Student: How does a nanobody grip a mostly greasy, helical patch with a lysine among its hydrophobic side chains? The target is a STAS/SEC14 domain-containing protein from Carboxylicivirga.

Target: MDKSTISNTKKQHMTSYAFINNILHVSIEGAATIYDLYDFLDEIGSLDTLPEELKVFYDLRNAQLDLRLDEINVLSKKAEEKTLQCKSVKTAFCVVDPKITAYTMLFSWLPENSKIKREQFSTKEAAIKWLNAD

Starting nanobody: EVQLVESGGGLVQAGGSLRLSCVASGISSDDLDSAWYRQPPGNERDWVATILGGFISYADSVKGRFTVSRDNAKNTLYLQMNSLEPEDTATYYCWDLDGSIWGQGTLVTVSS

Predicted complex (target, then binder):
């Protein structure tokens, strides 16, 4: 799987991902734009290896999200569309920055589909524990 | 320029209540998108609650006990804290999304 990293050299941005113990681990470092996030979601949605019960861990502790608040709704809909083949999607965000925390909270409130759950955590340990809980 | 001033902290017995205020100045009108954080003595700053437009979210440790509200006419964010526990002892900060800035904090001490 040699497409584990998406980088934006103009913005010093790095997105990387890997499946580890049935969890998709995603790390975003640096300033990511809405288009960087669209590209990532498109790549993930094109994988034919997504599990039926998708569990995602986002490490955003070193991220700067160069987004407007009104773009979060569009991003949420795109994330849902790109994972439609999954029976369930659990997403845990590891966040420390209050702006990113606020954005992930809005992102987490938007889905009305009970098969989609999104939650914020301050530590990776708590996030992984939640992802593995039924 | 956005400025935030917290007030309402103090000493309270366990089981008691306090209401914190965060008065904002220099914000553009309707979008007091804000959060409450707290820093317990000797610890890192922890998220407490966020209000974003019509959405409100709380940390698990305060759900059912704390309530965020705002008064747009006064540009004021409130944190109503009920059923206080000694573990709630901290300096409480408000944070504003537009300015990406913190207030100076207000100390809450909950005695057993």
């Amino acid at each position: 799987m040699d497409k584990s990293t998406i980088s934006n050299t103009k913005k010093q941005h790095m997105t990387s991902y890997a499946f580890i113990n049935n969890i998709l681990h995603v790390s975003i470092e640096g300033a990511a734009t809405i288009y960087d996030l669209y590209d990532f979601l498109d790549e993930i949605g094109s994988l034919d290896t997504l599990p039926e019960e998708l569990k995602v861990f986002y490490d955003l502790r070193n991220a700067q999200l160069d987004l407007r608040l009104d773009e979060i709704n569009v991003l949420s809909k795109k994330a849902e569309e790109k994972t439609l083949q999954c029976k369930s999607v659990k997403t845990a965000f590891c966040v420390v920055d209050p702006k990113i925390t606020a954005y992930t909270m809005l992102f987490s409130w938007l889905p009305e589909n009970s098969k989609i759950k999104r939650e914020q955590f301050s530590t990776k340990e708590a996030a992984i524990k939640w992802l593995n809980a039924d | 320029e956005v400025q935030l001033v917290e007030s309402g902290g103090g000493l309270v017995q366990a089981g008691g209540s306090l209401r914190l205020s965060c008065v904002a100045s220099g914000i553009s009108s309707d979008d007091l998108d804000s959060a409450w954080y707290r820093q317990p003595p000797g610890n890192e700053r922890d998220w407490v609650a966020t209000i974003l437009g019509g959405f409100i979210s709380y940390a698990d440790s305060v759900k059912g006990r704390f309530t965020v509200s705002r008064d747009n006419a006064k540009n004021t964010l409130y944190l109503q804290m009920n059923s206080l526990e000694p573990e709630d002892t901290a300096t409480y900060y408000c944070w504003d999304l537009d300015g990406s800035i913190w207030g100076q904090g207000t100390l809450v001490t909950v005695s057993s």

Tutor: Every structure and outcome here is a prediction, not a measurement. Numbering is sequential along each chain, with no antibody scheme. Initially, the binder's Y37, W95 and W102 meet target P98, and its W95 and L97 touch target K99, with L97 also reaching Y103. Binder W47 and T50 lie against target M105, L52 against A102, and F55 against L106 and W109.

Student: Could L52T+F55S+S100R boost the binder's affinity?

Tutor: No, predicted binding falls sharply, with no reliable pose. Two hydrophobic CDR2 side chains become small and polar, while CDR3 gains a positive charge near target K99. Any of these could contribute.

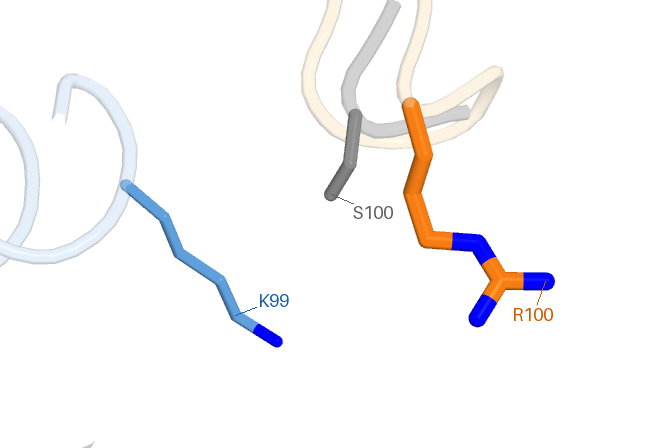
S100R near target K99, overlaid on the earlier pose, with the old side chain gray, the new orange and the target blue. Here and below, any dashes link polar atoms that lie close in one sampled model; the discussion ignores those that don't recur across predictions.

Student: What happens to binding with L52K?

Tutor: It is predicted to plunge, and the binder cannot be placed confidently. Leucine rested on target A102, and burying a charge there is probably costly.

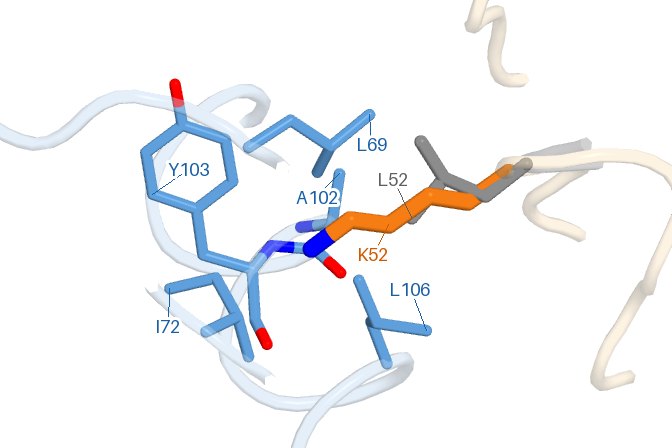
L52K on the earlier pose, near target L69, A102, Y103 and L106.

Student: Does T50V+F55S+S100P weaken or strengthen the association?

Tutor: It weakens the predicted association greatly, leaving no dependable pose. The binder loses a hydroxyl near target M105 and a ring against L106 and W109, and proline constrains CDR3. These effects cannot be separated.

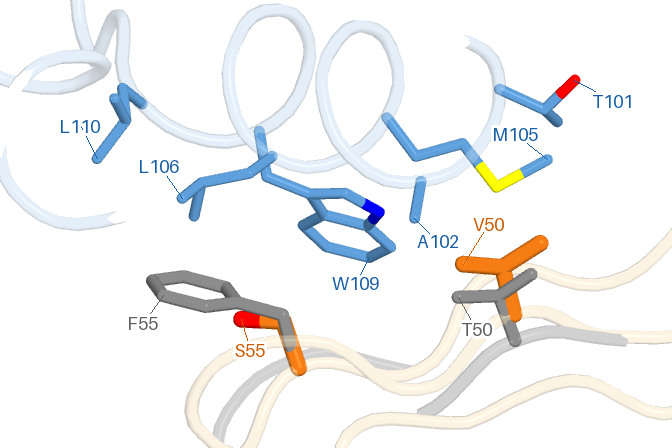
T50V and F55S on the earlier pose, near target M105, L106 and W109.

Student: Could D33E+T50R+S100K improve binding?

Tutor: No, it is predicted to be far worse, with no trustworthy placement. Arginine may crowd target M105 and lysine may repel target K99, while CDR1 position 33 originally only grazed target L69. No change is isolated.

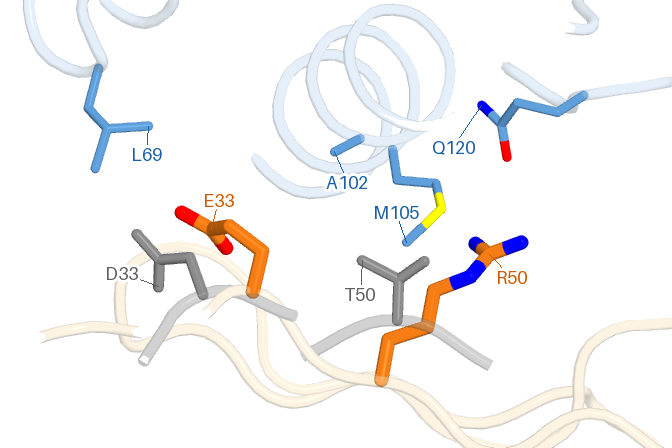
T50R and D33E with target L69, A102, M105 and Q120.

Student: What happens with L52P?

Tutor: Predicted binding drops steeply, and no convincing pose emerges. Proline may distort CDR2, and it has less reach than the leucine that met target A102.

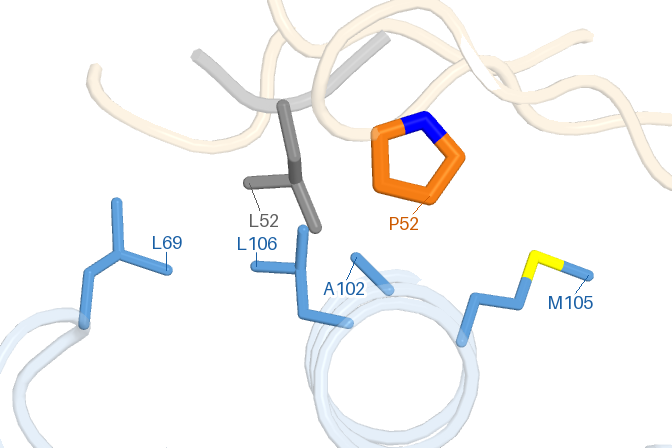
L52P with target L69, A102, M105 and L106.

Student: Does L52I weaken or strengthen the association?

Tutor: It strengthens it in the prediction and becomes the incumbent. Isoleucine keeps target A102 and adds M105 and L106. Branching closer to the backbone seems to suit this hydrophobic surface.

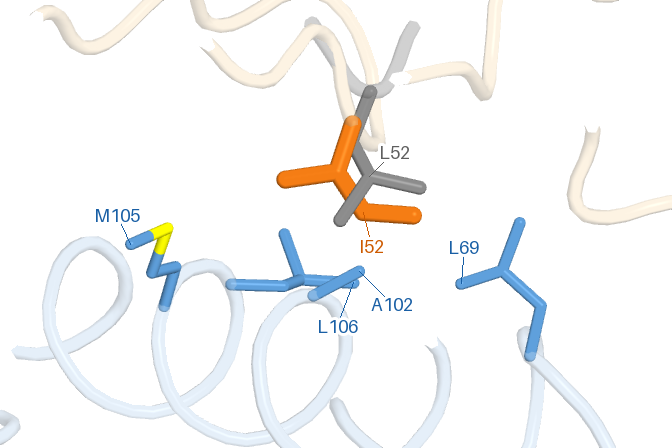
L52I with target L69, A102, M105 and L106.

Student: Could I52G raise affinity?

Tutor: No, computed binding is far weaker. Glycine holds none of isoleucine's contacts and the binder sits differently, suggesting that this side chain anchors the pose.

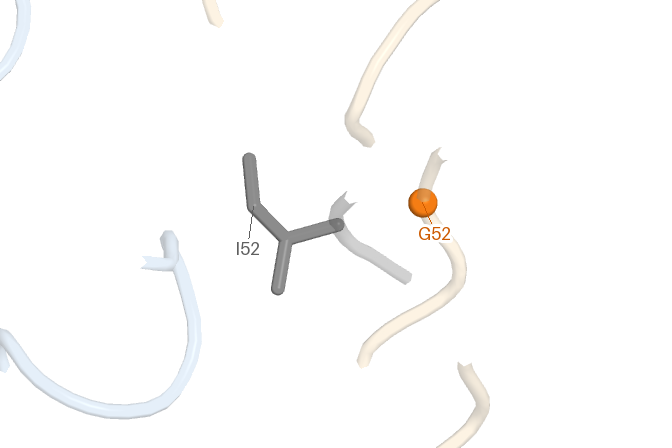
I52G, with the old binder overlaid on the new pose.

Student: What happens with F55Y?

Tutor: Predicted binding stays about level. Either ring lies against target W109, and the hydroxyl adds no evident contact. The incumbent keeps phenylalanine.

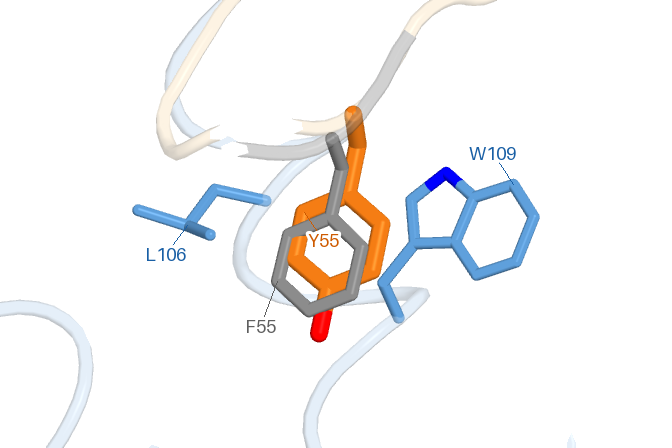
F55Y with target L106 and W109.

Student: Does D33E alone weaken or strengthen the association?

Tutor: Neither, by prediction, so it is not kept. The longer side chain reaches target L69, and binder I52 picks up target Y103, but these contacts bring no clear benefit.

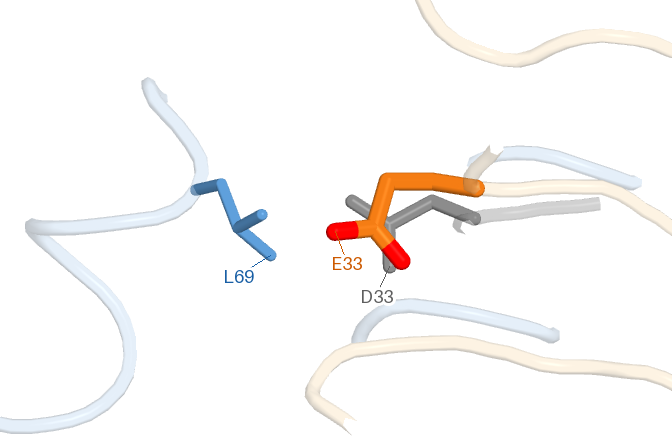
D33E with target L69.

Student: Could F55Y+D98E+S100E boost binding?

Tutor: Yes, predicted binding improves, and all three enter the incumbent. Binder E100 forms a salt bridge with target K99, where serine had no lasting contact. Binder Y55 stays on target W109, and position 98 remains unengaged. Since F55Y alone was neutral, the charge pair is the likeliest explanation, though it is not isolated.

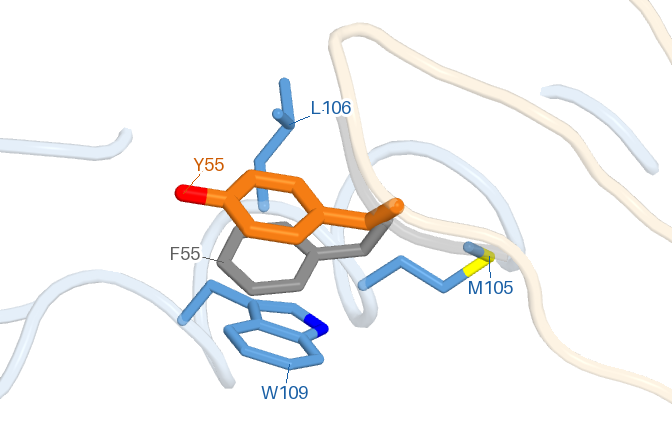
F55Y near target M105, L106 and W109, with the old binder overlaid on the new pose.

Student: What happens with S34G?

Tutor: Binding is expected to stay put, and the incumbent stands. Neither residue at this CDR1 position steadily touches the target.

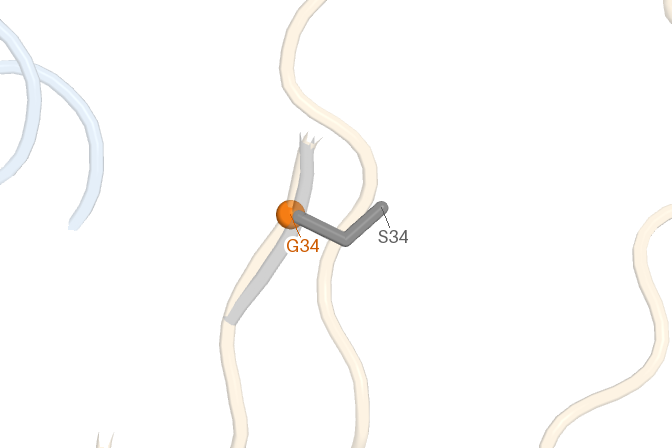
S34G, with no target residue close enough to draw.

Student: Does T50I weaken or strengthen the association?

Tutor: It weakens it greatly in the prediction. Threonine touches target A102 and M105, while isoleucine keeps M105 but trades A102 for T101. The extra bulk may fit poorly, or the hydroxyl may be missed.

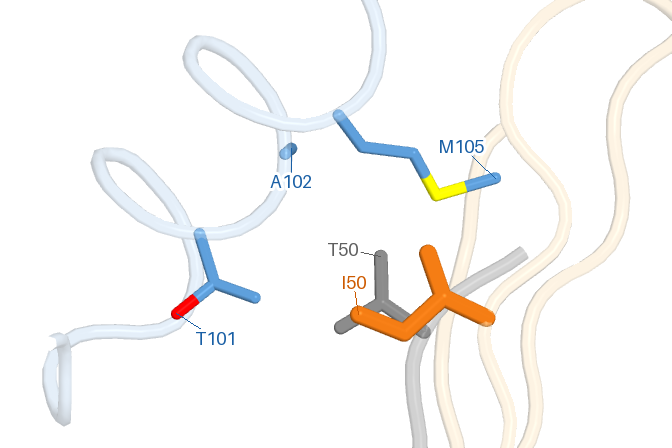
T50I with target T101, A102 and M105.

Student: Could I52Q+Y55G+E100D improve affinity?

Tutor: No, predicted binding falls heavily, without a credible pose. The binder's hydrophobic anchor turns polar, its ring against target W109 disappears, and its acid facing target K99 shortens. Earlier single changes make position 52 a plausible cause.

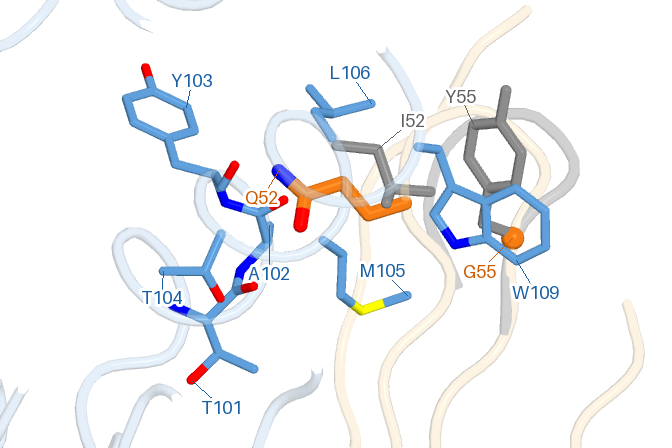
I52Q and Y55G on the earlier pose, near target A102, M105, L106 and W109.

Student: What happens with D33N?

Tutor: Predicted binding goes up, making this the incumbent. Asparagine only brushes target L69, but the pose shifts. Binder I52 gains target L69 and Y103, and binder W47 moves from target T101 and Q120 onto M105. Binder Y37 loses its hydrogen bond to the target's V96 backbone. Removing a charge beside a greasy surface may allow this reseating.

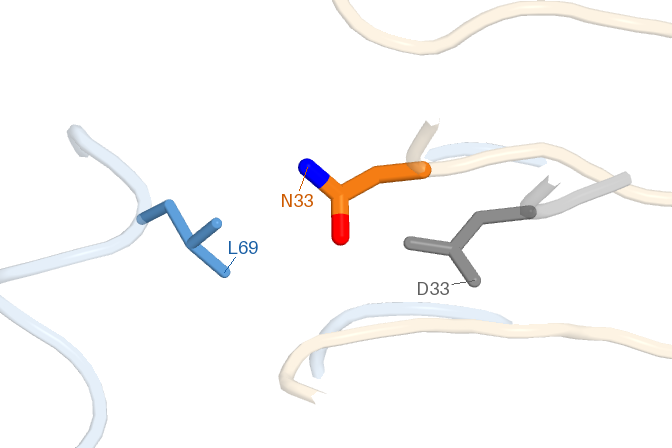
D33N with target L69.

Student: Does I52A+S57I+W95F weaken or strengthen the association?

Tutor: It weakens the modelled association greatly. Binder A52 retains only target L69, and binder T50 loses target A102 and M105. In CDR2, I57 trades serine's hydrogen bond to target W109 for packing on M105, L106 and W109. In CDR3, F95 still meets target P98 and K99. The shrunken anchor is a suspect, without proof.

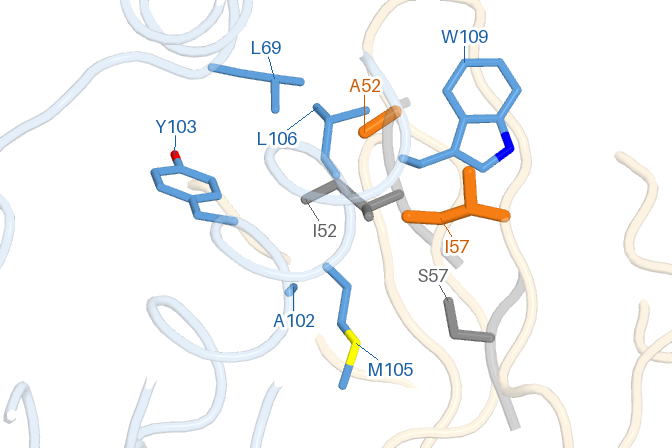
I52A and S57I with target L69, A102, M105, L106 and W109.

Student: Could I56M boost binding?

Tutor: No, predicted binding is about level, so isoleucine stays. Both side chains merely skim target W109 from CDR2.

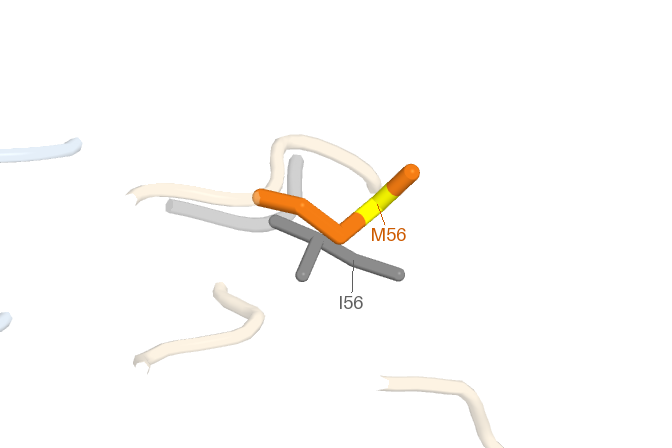
I56M, with no target residue close enough to draw.

Student: What happens with T50S+Y55G+S57A?

Tutor: Binding is predicted to hold about steady, and the incumbent remains. Binder S50 keeps target M105, G55 only grazes M105 and W109, and A57 swaps the W109 hydrogen bond for contact with M105. As the pose shifts, binder I52 loses target L69 and Y103, W47 moves onto target V95 and T101, and Y37 regains the V96 backbone bond. This rearrangement may offset the missing ring.

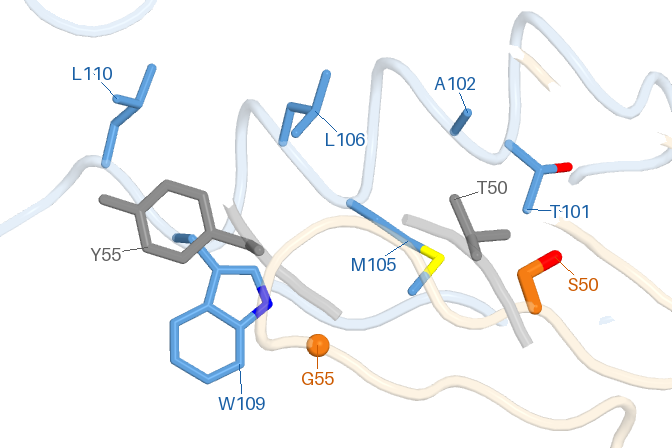
T50S and Y55G with target A102, M105, L106 and W109.

Student: Does T50V+I52W+G53K weaken or strengthen the association?

Tutor: It weakens it greatly in the prediction. Binder V50 adds target T101, W52 loses target Y103, and K53 makes no steady contact. The pose shifts, parting binder Y55 from target L106 and breaking S57's hydrogen bond to W109. Crowding in CDR2 is plausible, but no single change can be blamed.

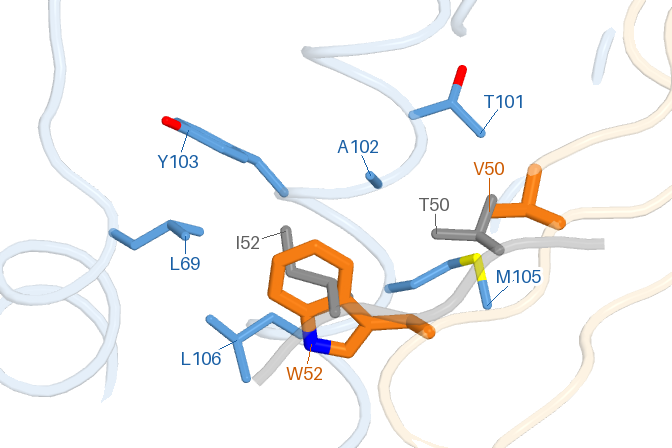
I52W and T50V with target L69, T101, A102, Y103, M105 and L106.

Student: Which design is best overall?

Tutor: The one carrying D33N+L52I+F55Y+D98E+S100E. Its predicted binding is far better than the start's, with a confidently modelled interface.

Final nanobody: EVQLVESGGGLVQAGGSLRLSCVASGISSDDLNSAWYRQPPGNERDWVATIIGGYISYADSVKGRFTVSRDNAKNTLYLQMNSLEPEDTATYYCWDLEGEIWGQGTLVTVSS

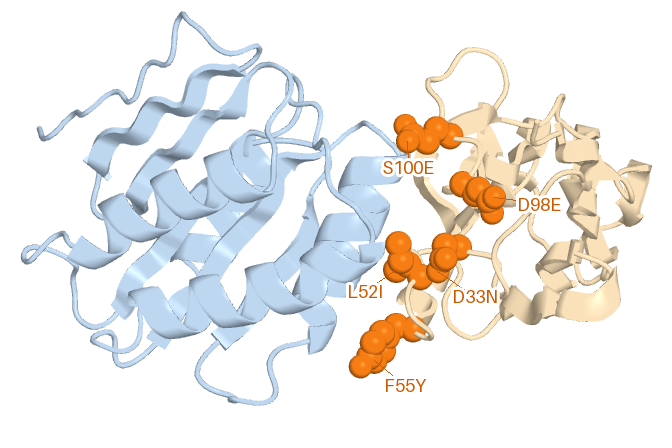
The final complex, with the target pale blue, the binder pale orange and the changed side chains as orange spheres.

Student: What does this target want from a binder?

Tutor: The predictions favor a medium-sized hydrophobic anchor at binder position 52, with isoleucine the best tried, spanning target L69, A102, Y103 and L106. They favor a small residue such as threonine at 50 against target A102 and M105, neutral asparagine at 33, and probably glutamate at 100 to pair with target K99.

Binder Y37, W95 and W102 supply aromatic packing around target P98, W47 covers target M105, and L97 meets target L69, K99 and Y103, though none is changed on its own. Binder Y55 and S57 engage target W109, but can be replaced together when position 50 also shrinks.

The predictions argue against lysine, proline or glycine at 52 and isoleucine at 50. Polar or very large residues at 52 and positive charges at 100 also look unpromising, though that evidence comes only from combined changes.